# Mutations in a minibinder against a Brevibacterium protein-tyrosine-phosphatase

The target was a protein-tyrosine-phosphatase from Brevibacterium.

Target sequence: MSAQADSRQATETGEVSIVFVCTGNICRSAMAERIAAAELSDLPVHIDSAGISDEEHGNPIDPRAARVLTERGYDTAGHAARELTLDWLASRDIAIVMTERHRQATERLLESVPEAERPEVRMLRSYDPACAGASGADLDVFDPWYGDQAGFYETYDMITAALPGIRAAVEERR

Starting binder sequence: GISEEEMVQEYLRRYLSEFVIYVRYVARKEGKPEPTEEEIEEVLKEFAKTRDPKELKEMIEELLGR

Modelled complex:
């Protein structure tokens, strides 16, 4: 009820609505949400994030991701990891996913949604101009959770490199 | 009960693809040969038992010949 109502309100405001999707919603998609929300704040956008799994449900942004965000001036407070639901996903204009596996999982969730009502599903790095011509798994954003702090700065770089393409996509929809 | 082996197999089912992506990325970035999926899977099996990120980093470095 509440999540569906929130989703409908965001869609009905005339904003372009974006959900970033990864596995646990504490690293990649959580970072992308906070960065894009700040960097696209001059546009009529609604931005949130979710995981394809509930394994981190309720957990805050990973401390290593939070360190990168804080150092770069982004807000990290109040994040609670959430699993993507069909109603939530279907209410969005764009779902931006981190890997080909995430794309496939997201599209499977949408199989019961009429095609005309589905969000556009895009790989994050498809928005990066430097990745022109790349497809499928070549666009994957690795999960930094397995590595050290350096991987979180690399994730940050991949997200920021995609921002110009995301901005253009939002502007085209206006 | 759930046996250790059952818990490890569920962990692999959930996370192996992400881990393979990560290890291959590190190998390419460092100019190292990519390990086989079987070699990568064996590392994740051991990590699933300990869940220690510091130990995981060491195991990946060993796998890549560092």
């Amino acid at each position: 009820m509440s999540a569906q109502a929130d989703s409908r309100q965001a869609t009905e405001t005339g904003e372009v609505s974006i959900v970033f999707v990864c596995t646990g919603n504490i690293c990649r998609s959580a970072m992308a949400e906070r960065i894009a929300a700040a960097e696209l704040s001059d546009l009529p956008v609604h931005i949130d994030s979710a995981g394809i799994s509930d394994e981190e449900h309720g957990n805050p942004i990973d401390p290593r991701a939070a360190r990168v965000l804080t150092e770069r001036g982004y807000d990290t407070a109040g994040h609670a990891a959430r699993e993507l639901t069909l109603d939530w996903l279907a209410s969005r204009d764009i779902a931006i996913v981190m890997t080909e596996r995430h794309r496939q999982a997201t599209e499977r969730l949408l199989e019961s949604v009429p095609e005309a009502e589905r969000p556009e599903v895009r790989m994050l790095r498809s928005y990066d101009p430097a990745c022109a011509g790349a497809s499928g798994a070549d666009l994957d954003v690795f999960d930094p959770w397995y590595g050290d702090q350096a991987g979180f700065y690399e994730t940050y770089d991949m997200i920021t490199a995609a921002l110009p393409g995301i901005r253009a996509a939002v502007e085209e929809r206006r | 009960g759930i046996s250790e082996e059952e818990m490890v197999q569920e962990y692999l089912r959930r996370y192996l693809s992400e881990f393979v992506i990560y290890v291959r990325y590190v190998a390419r970035k460092e100019g190292k040969p990519e390990p086989t999926e079987e070699e990568i899977e064996e590392v994740l099996k051991e990590f699933a038992k300990t869940r220690d990120p510091k130990e995981l980093k060491e195991m990946i470095e060993e796998l890549l010949g560092r």

All structures and binding outcomes described here were predicted computationally, and none was measured.

## Trial 1: E18D/K29Q

In binder helix 1, Glu18 hydrogen-bonded to the target's Thr23 and His102, formed a salt bridge with Arg28 and lay against the like-charged Asp143. Binder Lys29 paired with target Glu154. The double mutation ranked about level with the start, which remained the incumbent. The shorter Asp18 lost only His102, while Gln29 let go of Glu154, suggesting that neither lost contact was essential.

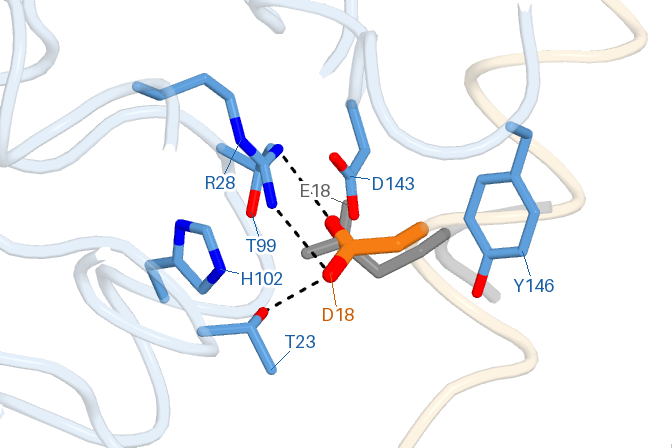
E18D, with the old side chain in gray, the new in orange and target residues, including Thr23, Arg28 and His102, in blue. In every panel, a dashed line is a polar contact in that particular model; the text counts only contacts that most of the models share.

## Trial 2: Y22L

Binder Tyr22, in helix 1, rested on the target's Phe142, Tyr146 and Gly147. Leucine was predicted to weaken binding. The variant could not be placed reliably, but a smaller aliphatic side chain probably covered this aromatic patch less well than a ring.

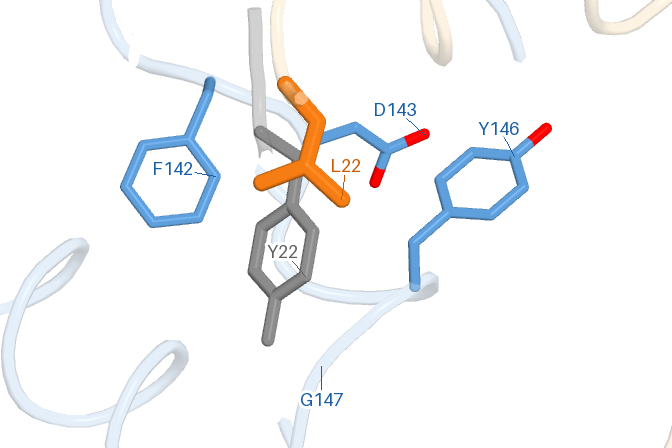
Y22L beside target Phe142, Tyr146 and Gly147.

## Trial 3: K29L/L44Y

Binder Lys29 formed a salt bridge with target Glu154, whereas Leu44, in helix 2, had no lasting target contact. Replacing both ranked lower than the incumbent. The binding geometry was uncertain, and the cost could not be assigned to either the leucine near an acid or the bulkier tyrosine.

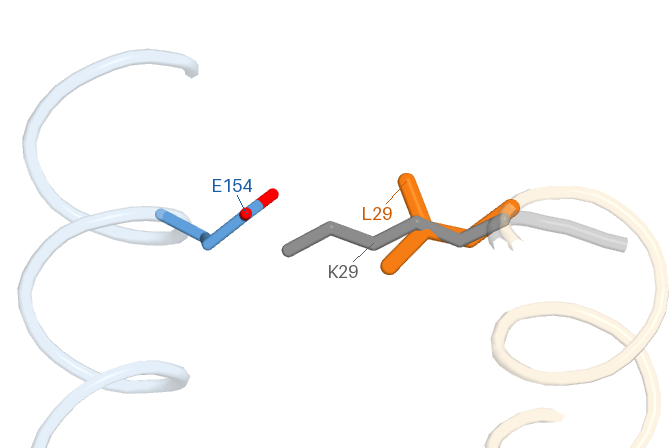
K29L near target Glu154.

## Trial 4: E18A

This mutation removed the binder carboxylate that engaged the target's Thr23, Arg28 and His102. The variant ranked far lower, and no dependable pose emerged. Since aspartate had been tolerated, the likely requirement was an acid able to pair with Arg28 and accept a hydrogen bond from Thr23.

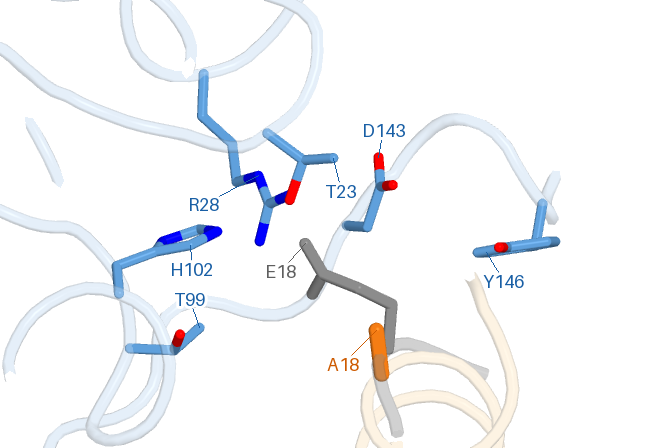
E18A, superposed on the incumbent's pose, with target Thr23, Arg28, His102 and Asp143.

## Trial 5: I21L

Ile21, in binder helix 1, sat against the target's Thr99, Asp140 and Phe142. Its isomer leucine ranked lower. The complex was too uncertain to show why, although with size and hydrophobicity conserved, branching may have mattered in this version of the binder.

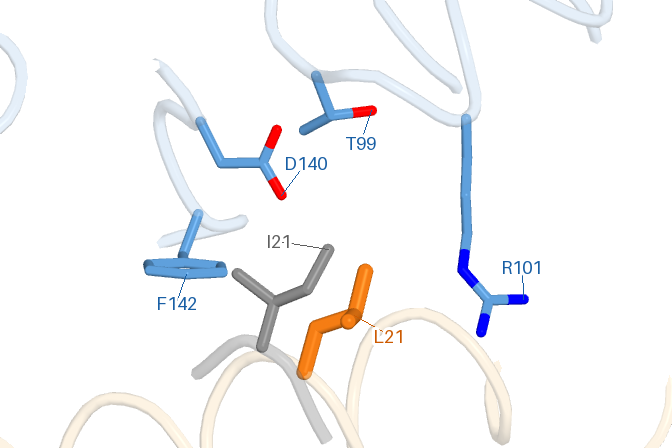
I21L among target Thr99, Arg101, Asp140 and Phe142.

## Trial 6: R14H

Binder Arg14, in helix 1, formed a salt bridge with target Glu55. Histidine left predicted binding essentially unchanged and was not adopted. His14 only grazed Glu55, so the salt bridge seemed dispensable, perhaps because binder Tyr15 also engaged that acid.

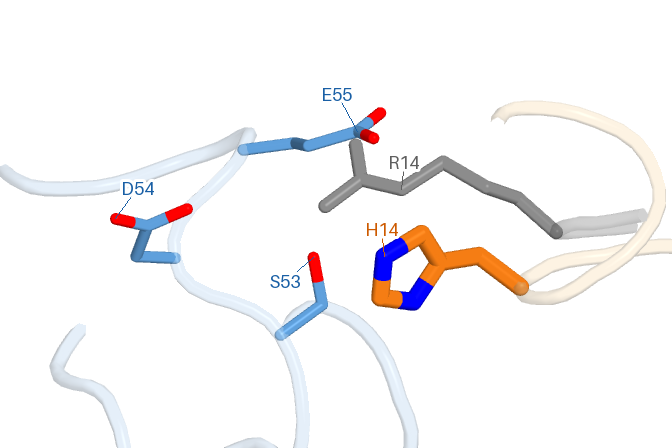
R14H beside target Ser53, Asp54 and Glu55.

## Trial 7: R14N/I21R

The binder's Arg14 paired with target Glu55, and its Ile21 contacted target Thr99, Asp140 and Phe142. Together, the replacements were predicted to weaken binding. No trustworthy pose was obtained. A long, charged arginine may have fitted poorly in isoleucine's place, but neither mutation was tested alone.

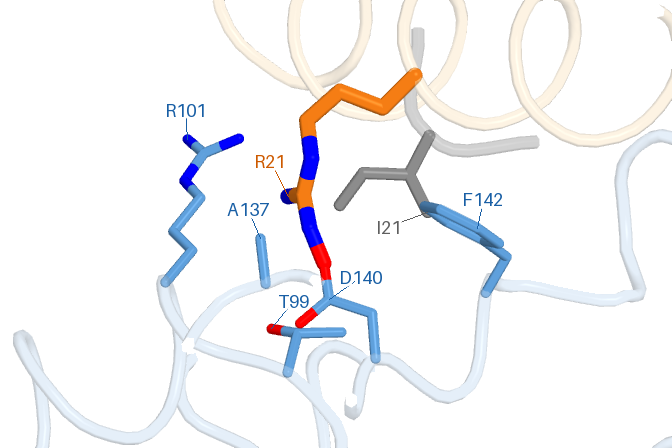
I21R with target Thr99, Arg101, Asp140 and Phe142.

## Trial 8: Y25H

Tyr25, in binder helix 1, touched the target's Phe142, Glu154 and Met158 and hydrogen-bonded to Glu154. Histidine ranked higher, and this variant became the incumbent. His25 retained the Phe142 packing and the Glu154 hydrogen bond but lost Met158. The smaller ring may have served both roles more comfortably, though the contacts alone did not explain the gain.

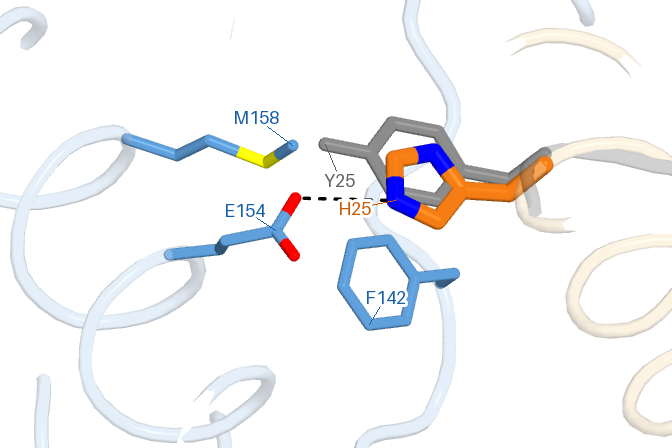
Y25H beside target Phe142, Glu154 and Met158.

## Trial 9: L56Y

Binder Leu56, in helix 3, made only glancing contact with target Tyr146. With tyrosine there, the design ranked lower. Tyr56 reached the target's Trp145 and Tyr146, but binder Phe47 lost its contact with Trp145. The new ring had apparently displaced a more useful interaction.

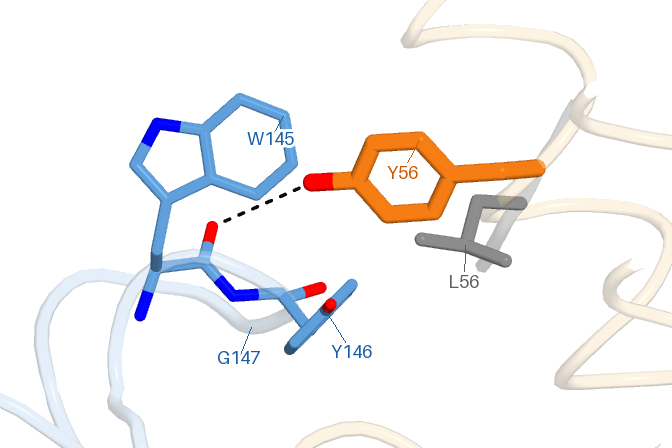
L56Y near target Trp145, Tyr146 and Gly147.

## Trial 10: V43A

Val43, in binder helix 2, made no consistent contact with the target. Trimming it to alanine was predicted to weaken binding. Ala43 made none either, yet binder Phe47, a turn away, came off target Trp145. Valine may have supported the internal packing that positioned that ring.

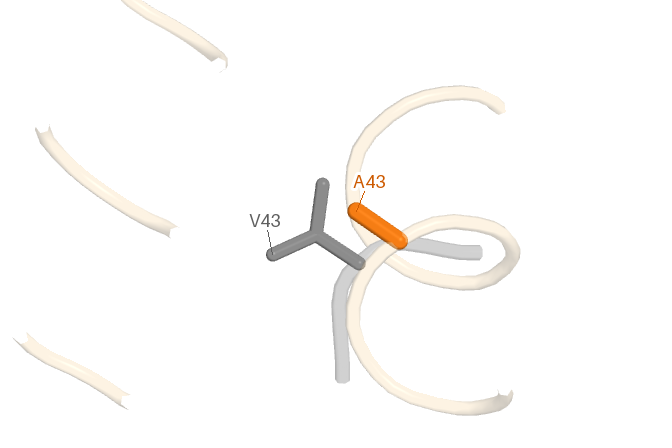
V43A, with the old binder superposed on the new pose and no target residue near enough to draw.

## Trial 11: P53K

Binder Pro53, in helix 3, had no stable partner on the target. Lysine was predicted to strengthen binding and joined Y25H in the incumbent. Lys53 lay against target Trp145 and hydrogen-bonded to its backbone. These gains presumably outweighed repulsion from the target's nearby Arg64, although removing proline could also have helped.

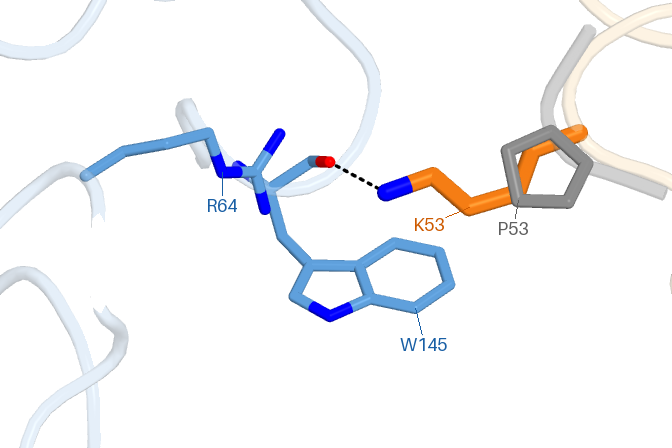
P53K beside target Arg64 and Trp145.

## Trial 12: H25L

The binder's His25 rested on target Phe142 and hydrogen-bonded to Glu154. Leucine ranked far lower, leaving the binding mode unresolved. Both tyrosine and histidine offered a flat ring and a hydrogen-bond donor, so leucine probably suffered for lacking one or both.

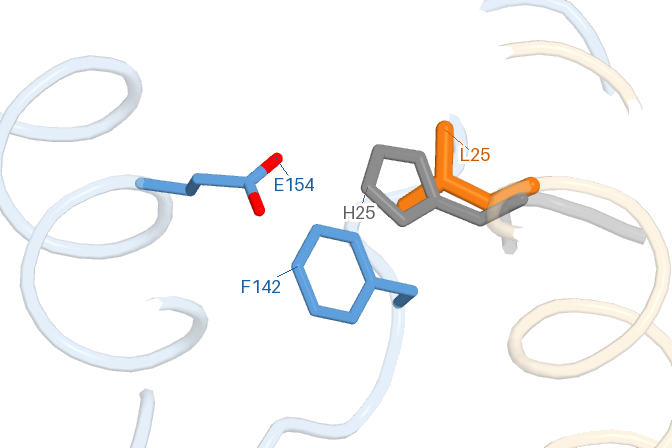
H25L, superposed on the incumbent's pose, with target Phe142 and Glu154.

## Trial 13: I21V/F47R

Binder Ile21 contacted target Thr99, Asp140 and Phe142, while Phe47, in binder helix 2, leaned on target Trp145. The pair of mutations was predicted to weaken binding greatly. Val21 no longer reached Thr99, Arg47 found no lasting partner, and binder Tyr15 lost its hydrogen bond to target Glu55. Reduced packing was a plausible cause, but each mutation's share was unknown.

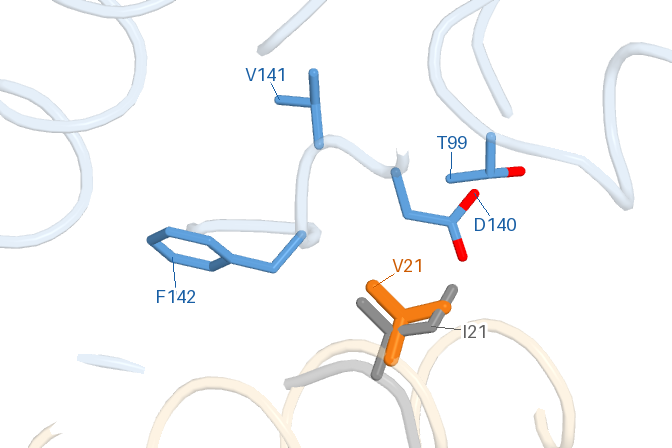
I21V among target Thr99, Asp140, Val141 and Phe142.

## Trial 14: Y22R/T50R

Binder Tyr22 covered the target's Phe142, Tyr146 and Gly147, and Thr50, in binder helix 2, had no regular target contact. Arginines at both positions ranked far lower. The pose was unreliable. Losing the ring was a likely contributor, given Y22L, but T50R could have added to the cost.

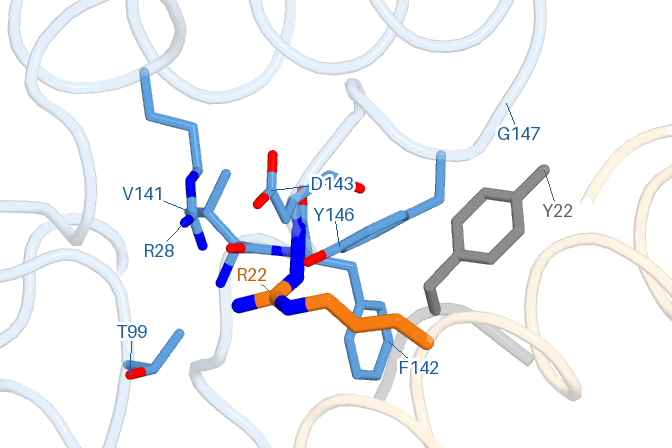
Y22R with target residues including Arg28, Phe142, Tyr146 and Gly147.

## Trial 15: Y15H/R51K

In the incumbent, Tyr15 of helix 1 touched target Thr23 and Glu55 and hydrogen-bonded to the latter, which binder loop residue Arg51 only brushed. The double mutation ranked higher, and both changes were carried forward. His15 kept the hydrogen bond without the packing, and Lys51 had no persistent target contact. No new interaction explained the gain, and neither mutation could be credited separately.

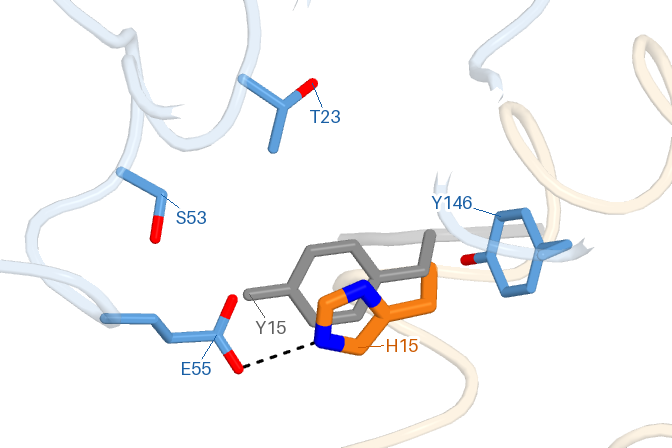
Y15H near target Thr23, Ser53, Glu55 and Tyr146.

## Trial 16: S17T

Ser17, in binder helix 1, lay against target Arg101 and hydrogen-bonded to it. Threonine ranked about the same, so serine stayed. Thr17 kept the packing but lost the hydrogen bond, which either contributed little or was offset by the added methyl group.

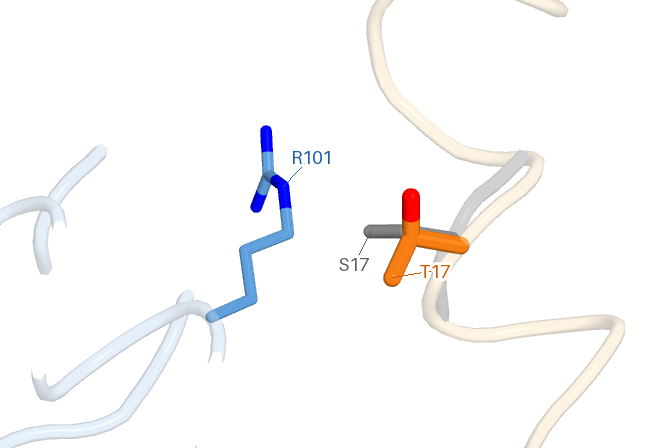
S17T beside target Arg101.

## Trial 17: F47V

Binder Phe47 packed against target Trp145. A large drop in predicted binding followed its replacement by valine. Val47 fell out of contact, and binder Lys53 lost its hydrogen bond to the Trp145 backbone. A new contact between binder Glu18 and target Tyr146 did not compensate. The large ring probably anchored this part of the interface.

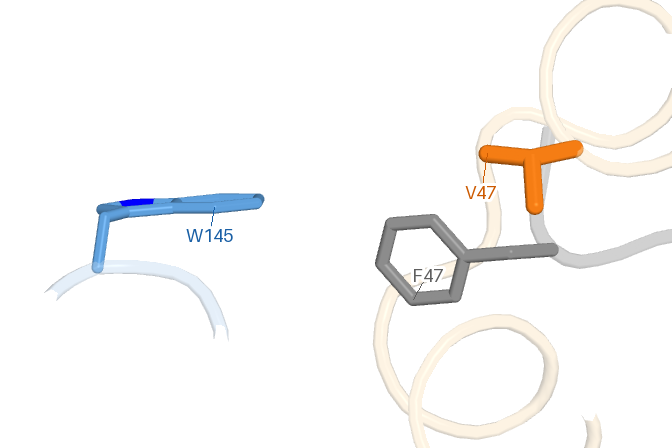
F47V beside target Trp145.

## Trial 18: I21L

Binder Ile21, still against target Thr99, Asp140 and Phe142, was again changed to leucine. This time the variant ranked level with the incumbent, which was retained. Leu21 kept Asp140 and Phe142 but lost Thr99. The contrast with trial 5 suggested that the intervening mutations had made the interface more tolerant of altered branching.

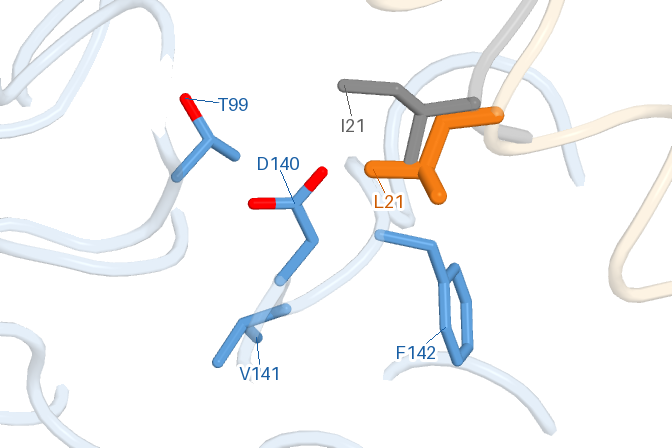
I21L with target Thr99, Asp140, Val141 and Phe142.

## Y15H/Y25H/R51K/P53K

The best design was the incumbent from trial 15. It ranked far higher than the start, and its interface was predicted with confidence.

Final binder sequence: GISEEEMVQEYLRRHLSEFVIYVRHVARKEGKPEPTEEEIEEVLKEFAKTKDKKELKEMIEELLGR

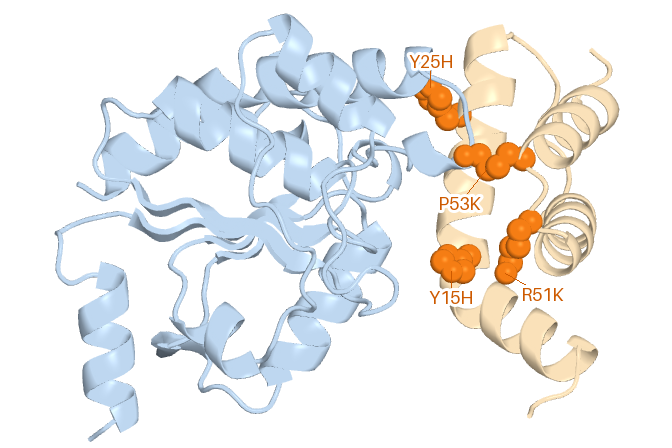
The final complex, with the target in pale blue, the binder in pale orange and side chains that differ from the start as orange spheres.

## What the target wants from a binder

Along binder helix 1, the predictions favored an acid at position 18 for target Arg28 and Thr23, an aromatic ring at 22 for target Phe142 and Tyr146, and a hydrogen-bonding ring at 25 for target Phe142 and Glu154, with histidine ahead of tyrosine. Isoleucine was the safest choice at 21, where leucine's effect depended on the background. Histidine at 15, facing target Glu55, was favored together with lysine at 51. The salt bridges of binder Arg14 and Lys29 and the hydrogen bond of Ser17 appeared more negotiable.

Around target Trp145, the predictions favored phenylalanine at binder position 47, lysine at 53 to reach the backbone, and valine at 43, probably as indirect support. They argued against removing the acid at 18, swapping the rings at 22, 25 or 47 for aliphatic side chains, or adding bulk at 56 at the expense of Phe47's contact. Variants with arginine at 21, 22 or 47 also ranked lower, though each carried a second mutation.